# Substitutions in a minibinder against a Brochothrix thermosphacta acyltransferase

Target acyltransferase sequence: MLWRKNELKKLYTNIAYIGENVKLHKDLKIAQPLNVKLATNTYIGPGATIAGNGYFELQENSIIGPNFTVYTSNHNYHADFLPYGFSDHIDSIIIERNVWIGGNVIITKGPVVGEGAIVGAGSVVTKDVEKGTIVGGNPAKVIGKRDMDAYETLKNSNKFYLHEKQQRLIHTTN

Starting binder sequence: SSDELLDKALEVIDEHDVLLVFNGKIDSDGKRYLTKIEIYDAEDYDPDYEDYGDSKLELVDTFDEEDQ

Here is the predicted structure of the unmutated complex.
Amino acid sequence: MLWRKNELKKLYTNIAYIGENVKLHKDLKIAQPLNVKLATNTYIGPGATIAGNGYFELQENSIIGPNFTVYTSNHNYHADFLPYGFSDHIDSIIIERNVWIGGNVIITKGPVVGEGAIVGAGSVVTKDVEKGTIVGGNPAKVIGKRDMDAYETLKNSNKFYLHEKQQRLIHTTN
Amino acid sequence: SSDELLDKALEVIDEHDVLLVFNGKIDSDGKRYLTKIEIYDAEDYDPDYEDYGDSKLELVDTFDEEDQ
């Protein structure tokens, strides 16, 4: 259907920033692609929705599992109408570098997911996630932490999964 | 151009499930453009934990800027 192909063309044309080796499934839905940045060596699993009129940034080497949903804006229920009014809260969600988000995660309320964090599958994230922490649940809470010495060693040695995987594919085709 | 790469890619993505791999750059005027699109058949894709983008995915097509 030409209409569906035209919608995909608009989507991929309008994403505000796409780095190198950015992996997206065809079913990705983004309400405001001009507000979305996808950095180098990133992946978003199938079934993802970036909803709302706000902002979303996925920084380098981060991986998002399937069925991800992020709400980048919310209706204002402190208004003169029910169930909500005409104005919206506009949020910015930033997934910092080297983050792993498991499947079926929902993010809302504009958090920053800190560098190297891990978000367990099925979590609902409504607050900032500290660097290198592991969170899970609804609402998501801290359940662990990376070995930060090991993390920094790998980071400083550029040991990034998607980068390495891409390099191995290139070199095995000789 | 980005427009040409996208047109070519979109002609072949009526496959059921595909993974698209993009390379983008910013020109000297600050305008974003795409330099490469690879299309993989995602039917055999294992979506989680063990095999993100496993080597089992079959490359369907690649669209690059022509090297001059």
């Amino acid at each position: 259907m030409l209409w569906r192909k035209n919608e995909l063309k608009k989507l991929y044309t309008n994403i505000a920033y796409i780095g190198e080796n950015v992996k997206l499934h065809k079913d990705l839905k983004i309400a405001q692609p001009l507000n979305v940045k996808l950095a180098t060596n990133t992946y978003i699993g199938p079934g993802a929705t970036i909803a709302g009129n706000g902002y979303f940034e996925l920084q380098e080497n981060s991986i998002i599992g399937p069925n991800f949903t992020v709400y980048t804006s919310n209706h204002n229920y402190h208004a003169d109408f029910l169930p909500y009014g005409f104005s919206d809260h506009i949020d910015s969600i930033i997934i910092e570098r080297n983050v792993w988000i498991g499947g079926n995660v929902i993010i809302t309320k504009g958090p920053v997911v800190g560098e190297g964090a891990i978000v367990g599958a099925g979590s609902v994230v409504t607050k900032d996630v500290e660097k290198g922490t592991i969170v899970g649940g609804n609402p998501a809470k801290v359940i662990g932490k990376r070995d930060m010495d090991a993390y920094e060693t790998l980071k400083n040695s550029n040991k990034f999964y998607l980068h390495e995987k891409q390099q191995r594919l290139i070199h095995t085709t000789n | 151009s980005s427009d040409e790469l996208l047109d070519k890619a979109l002609e072949v993505i009526d496959e059921h499930d595909v993974l698209l791999v993009f390379n983008g750059k910013i020109d000297s005027d600050g305008k974003r453009y795409l330099t490469k699109i690879e299309i993989y058949d995602a039917e055999d894709y294992d979506p989680d934990y063990e095999d993100y983008g496993d080597s089992k995915l079959e490359l369907v097509d690649t669209f690059d800027e022509e090297d001059q």

Nothing was tested at the bench; all structures and effects on binding were predicted computationally.

1. The first candidate carried D3W+G24L, and its predicted binding was weaker than the starting design's. In the binder's first helix, W3 exchanged a salt bridge with target K9 for contact with target T13. In its first strand, L24 met target I18 but lacked glycine's backbone hydrogen bond to target G19. Either loss could have mattered, and the starting design remained the lead.

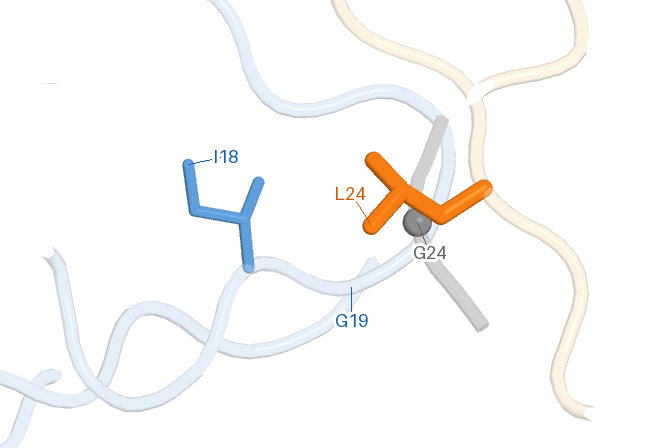
G24L beside target I18 and G19, with the old side chain gray, the new one orange and target residues blue. Here and below, any dashes link polar atoms that lie close in one sampled model; the text counts only contacts that most of the models share.

2. For L10W, the prediction was a fall in binding. Leucine in the first helix had rested against target L8 and K9, whereas tryptophan lay against target R4, K5 and L8. New salt bridges formed elsewhere, but binder L6 and L20 lost contacts, suggesting that the large ring disturbed the surrounding fit.

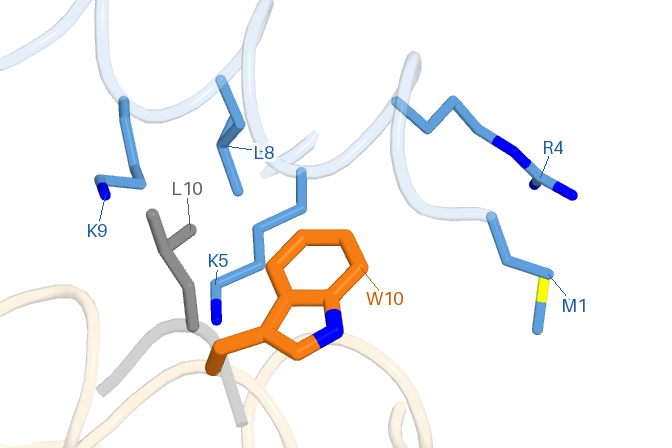
L10W with target M1, R4, K5, L8 and K9.

3. L6Q reduced predicted engagement relative to the current lead. This helical leucine had covered target Y12 and T13, and the glutamine candidate could not be placed reliably. A polar amide was probably a poor cover for the tyrosine ring.

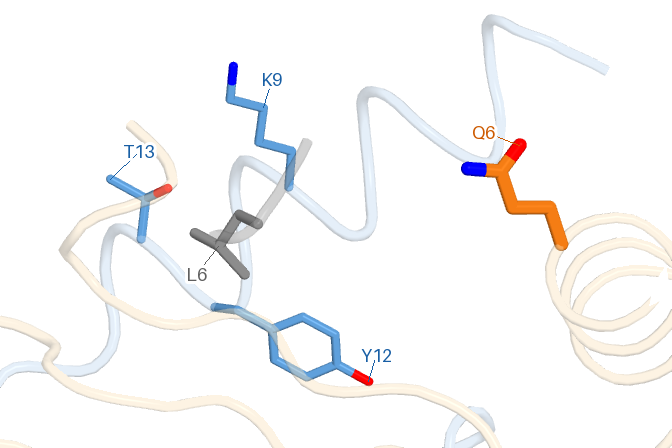
L6Q, overlaid on the earlier pose, with target K9, Y12 and T13.

4. Following V21S+F22K, the target was expected to be bound far less well. In the first strand, V21 had contacted target N21 and K23, while F22 had lain against target Y12 and L24 and paired its backbone with target N21 and V22. No dependable pose emerged, plausibly because polar groups had replaced hydrophobic ones amid the strand pairing.

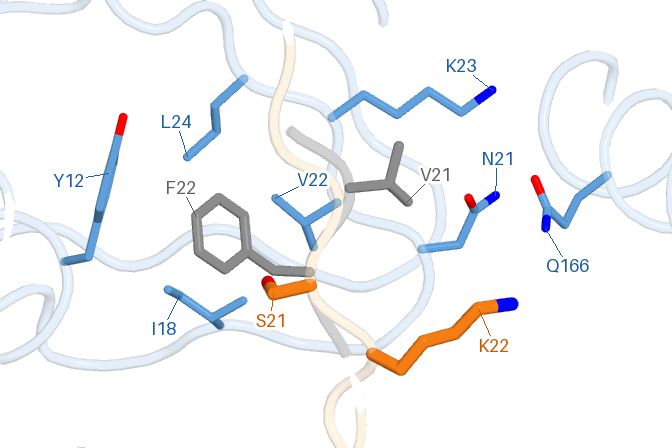
V21S+F22K, overlaid on the earlier pose, with target Y12, I18 and N21 to L24.

5. When I13V+Y52A was modeled, the complex was about as stable as before, and the lead was retained. Helical V13 preserved isoleucine's packing and backbone hydrogen bond with target K26. In the binder's loop, A52 lost a backbone hydrogen bond to target K165 but still met target Y43 and added target I63. Neither larger side chain appeared essential.

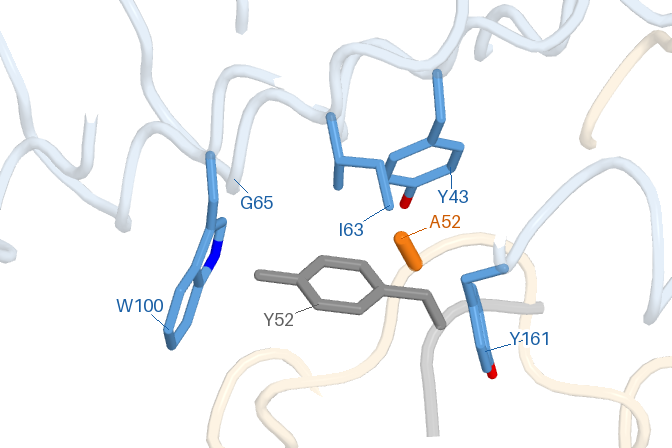
Y52A with target Y43, I63, G65, W100 and Y161.

6. L19P was judged a loss for predicted binding. Leucine in the first strand had spanned target K23, L24, H25 and Y43; proline reached only K23 and H25. Its neighbors, binder V18 and L20, also stopped packing against target K26, consistent with proline's constrained backbone distorting the strand.

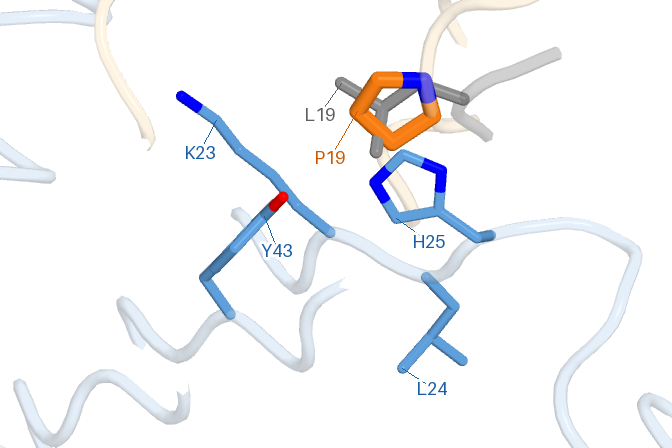
L19P with target K23, L24, H25 and Y43.

7. The L10E+I26V candidate had weaker computed binding than the current lead. E10 left target K9 for N6, E7 and L8, hydrogen-bonding to the target backbone, while the shorter V26 in the first strand only grazed target Y17. Binder D3 lost its salt bridge and L20 its contact with target Y12. The helix seemed to have shifted, although neither substitution could be blamed alone.

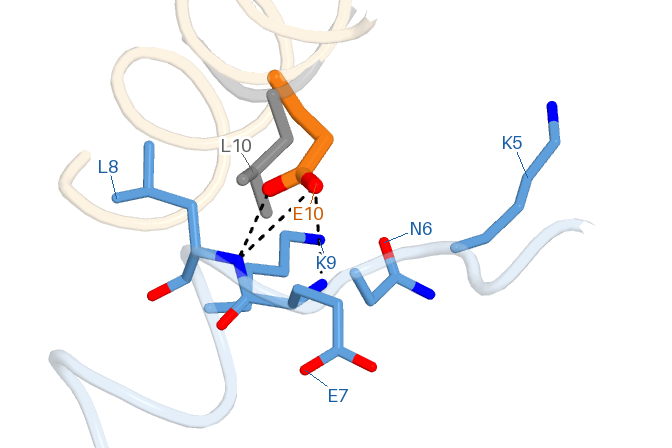
L10E with target K5, N6, E7, L8 and K9.

8. For G24A, predicted binding went down. The backbone hydrogen bond to target G19 survived, but binder L34 lost contact with target I18, as it had in the candidate containing G24L. Even a methyl group apparently crowded the strand's approach to this target loop.

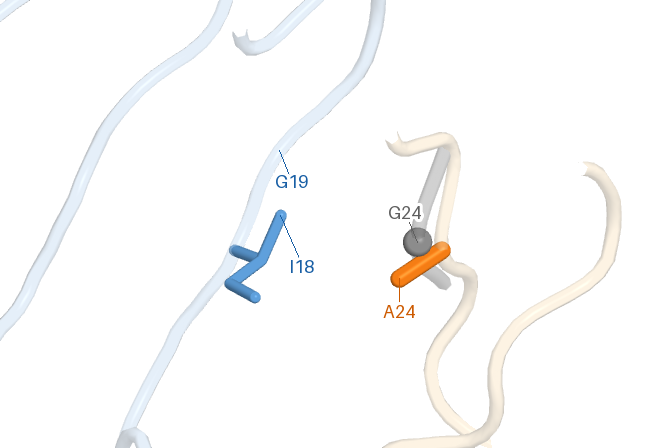
G24A with target I18 and G19.

9. The modeled effect of F22R was a large reduction in engagement. Phenylalanine's contacts with target Y12 and L24 gave way to an uncertain pose. Like the earlier lysine, arginine presumably brought charge to a hydrophobic site, and here that substitution alone was enough.

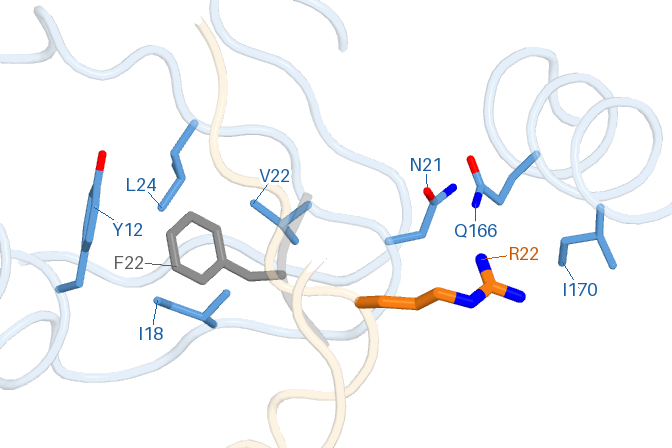
F22R with target Y12, I18, N21, V22, L24, Q166 and I170.

10. Following I13D, binding was expected to be poorer than the current lead's. Aspartate scarcely reached target K26 despite their opposite charges, and binder H16 lost its hydrogen bond to that lysine. New polar contacts elsewhere did not compensate. Since valine had been tolerated, position 13 probably needed nonpolar contact with the lysine's hydrocarbon stem.

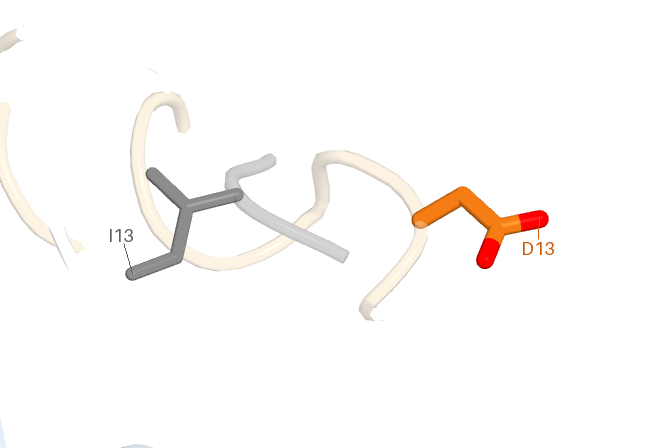
I13D, with the old binder overlaid on the new pose and no target residue near enough to draw.

11. When R32N was modeled, the complex was stabilized, and this candidate became the current lead. In the second strand, arginine had hydrogen-bonded to the backbone of target T13 and I15. Asparagine bonded instead to the backbone of target I18 and kept the contact with target Y17, while binder F22 gained contact with target I18. The shorter polar side chain may have let this loop settle closer.

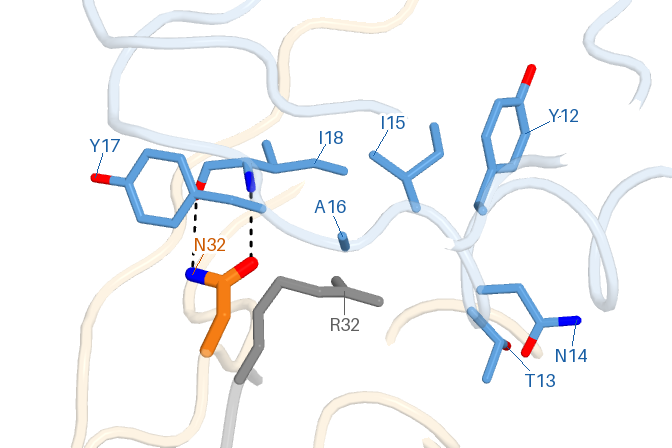
R32N with target residues Y12 to I18.

12. L19T+E50I was rated a large loss for predicted binding. T19 only brushed target K23, L24 and H25, and binder V18 lost its backbone pairing with target K26. In the loop, E50 had hardly reached target Y161, and I50 found no stable partner. The small, polar threonine was the likelier cause, though it was not tested alone.

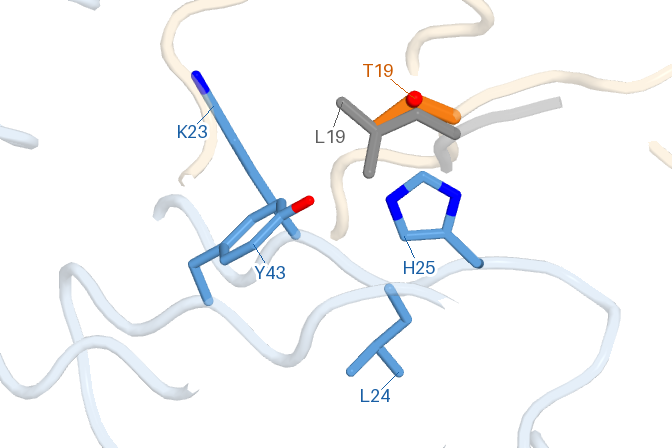
L19T with target K23, L24, H25 and Y43.

13. The D7L+E38N candidate was predicted to bind far more weakly than the current lead. Helical L7 still lay against target K9 but could not form aspartate's salt bridge. In the second strand, N38 gave up a marginal contact with target Q166. Both substitutions removed negative charge, which may have mattered against this lysine-rich surface, but the contacts did not fully explain so large a drop.

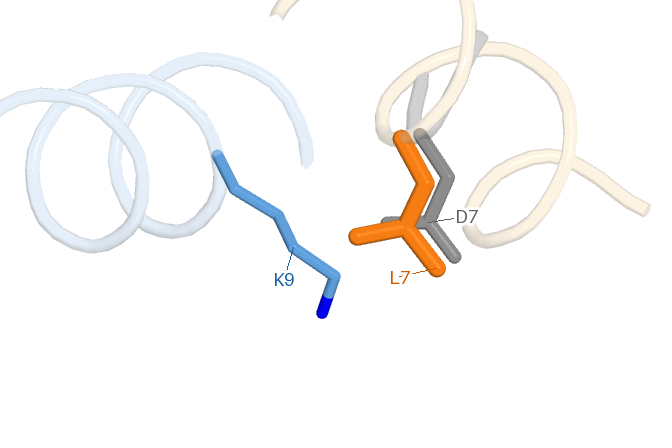
D7L with target K9.

14. For D14S+L19I, predicted binding was essentially flat, and the lead stood. Helical position 14 was peripheral with either residue. I19 retained only target H25, and binder V18 lost its pairing with target K26, while binder N23 gained a hydrogen bond to target E20. Isoleucine may have fared better than proline or threonine by keeping leucine's hydrophobic bulk.

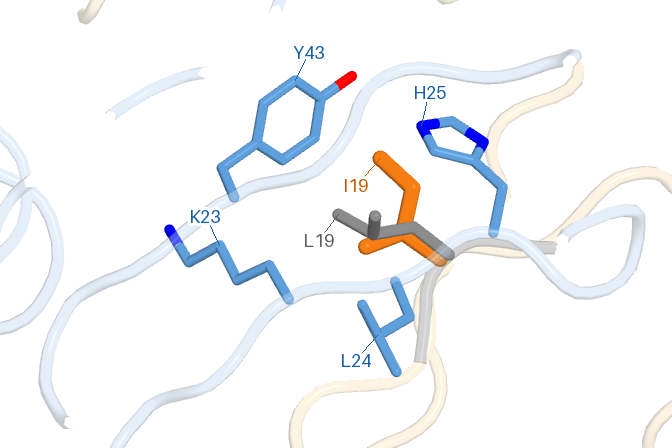
L19I with target K23, L24, H25 and Y43.

15. L10V+L20I improved predicted engagement, and both substitutions entered the current lead. V10 kept the contacts with target L8 and K9, and neighboring binder E11 gained target K5. In the first strand, I20 retained target Y12 and the backbone pairing with target L24, but no longer leaned on target K26. A compact valine may have seated the helix better, and β-branched isoleucine suits strands, but their contributions were not separated.

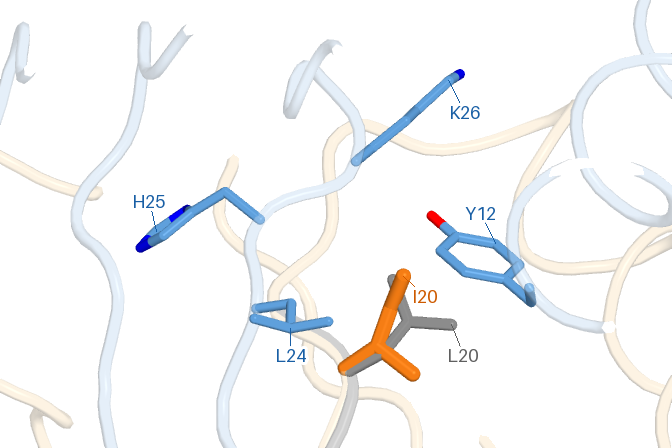
L20I with target Y12, L24, H25 and K26.

16. Following D54S+S55E, the target was expected to be bound about as well as by the current lead, which was kept. Both loop residues had been at the fringe of target K165. S54 skimmed target K23 and L169, while E55 formed a salt bridge with target K165. That pair brought no evident benefit, perhaps because water competes for charges at an interface's edge.

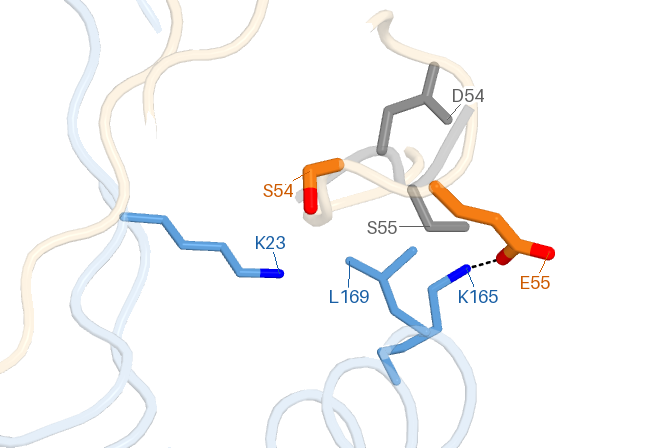
D54S+S55E with target K23, K165 and L169.

The best design overall carried L10V+L20I+R32N and was predicted, with a confidently modeled interface, to bind far better than the starting design.

Final binder sequence: SSDELLDKAVEVIDEHDVLIVFNGKIDSDGKNYLTKIEIYDAEDYDPDYEDYGDSKLELVDTFDEEDQ

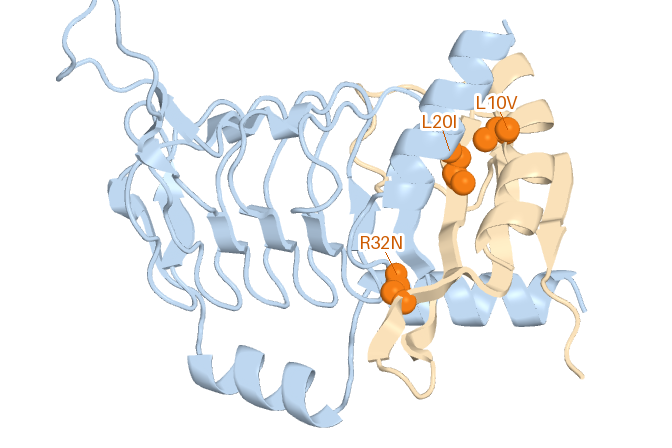
The final complex, with the target pale blue, the binder pale orange and side chains that differ from the start as orange spheres.

The predictions favored a binder whose first strand paired with the target backbone between G19 and K26, flanked by a helix covering target L8, K9, Y12 and T13. On the strand, they favored phenylalanine at binder position 22 against target Y12, I18 and L24, leucine or isoleucine at 19 and 20, and glycine at 24. On the helix, they favored aliphatic residues at 6, 10 and 13, with acidic residues at 3 and 7 facing target K9, although those acids were only replaced alongside other substitutions. Asparagine at 32 suited the target loop at Y17 and I18, while binder positions 52, 54 and 55 appeared tolerant.

The predictions disfavored positive charge at binder position 22, polar replacements at 6 or 13, tryptophan at 10, proline at 19 and added bulk at 24. Glutamate at 10 and threonine at 19 were also suspect, on evidence from paired substitutions only.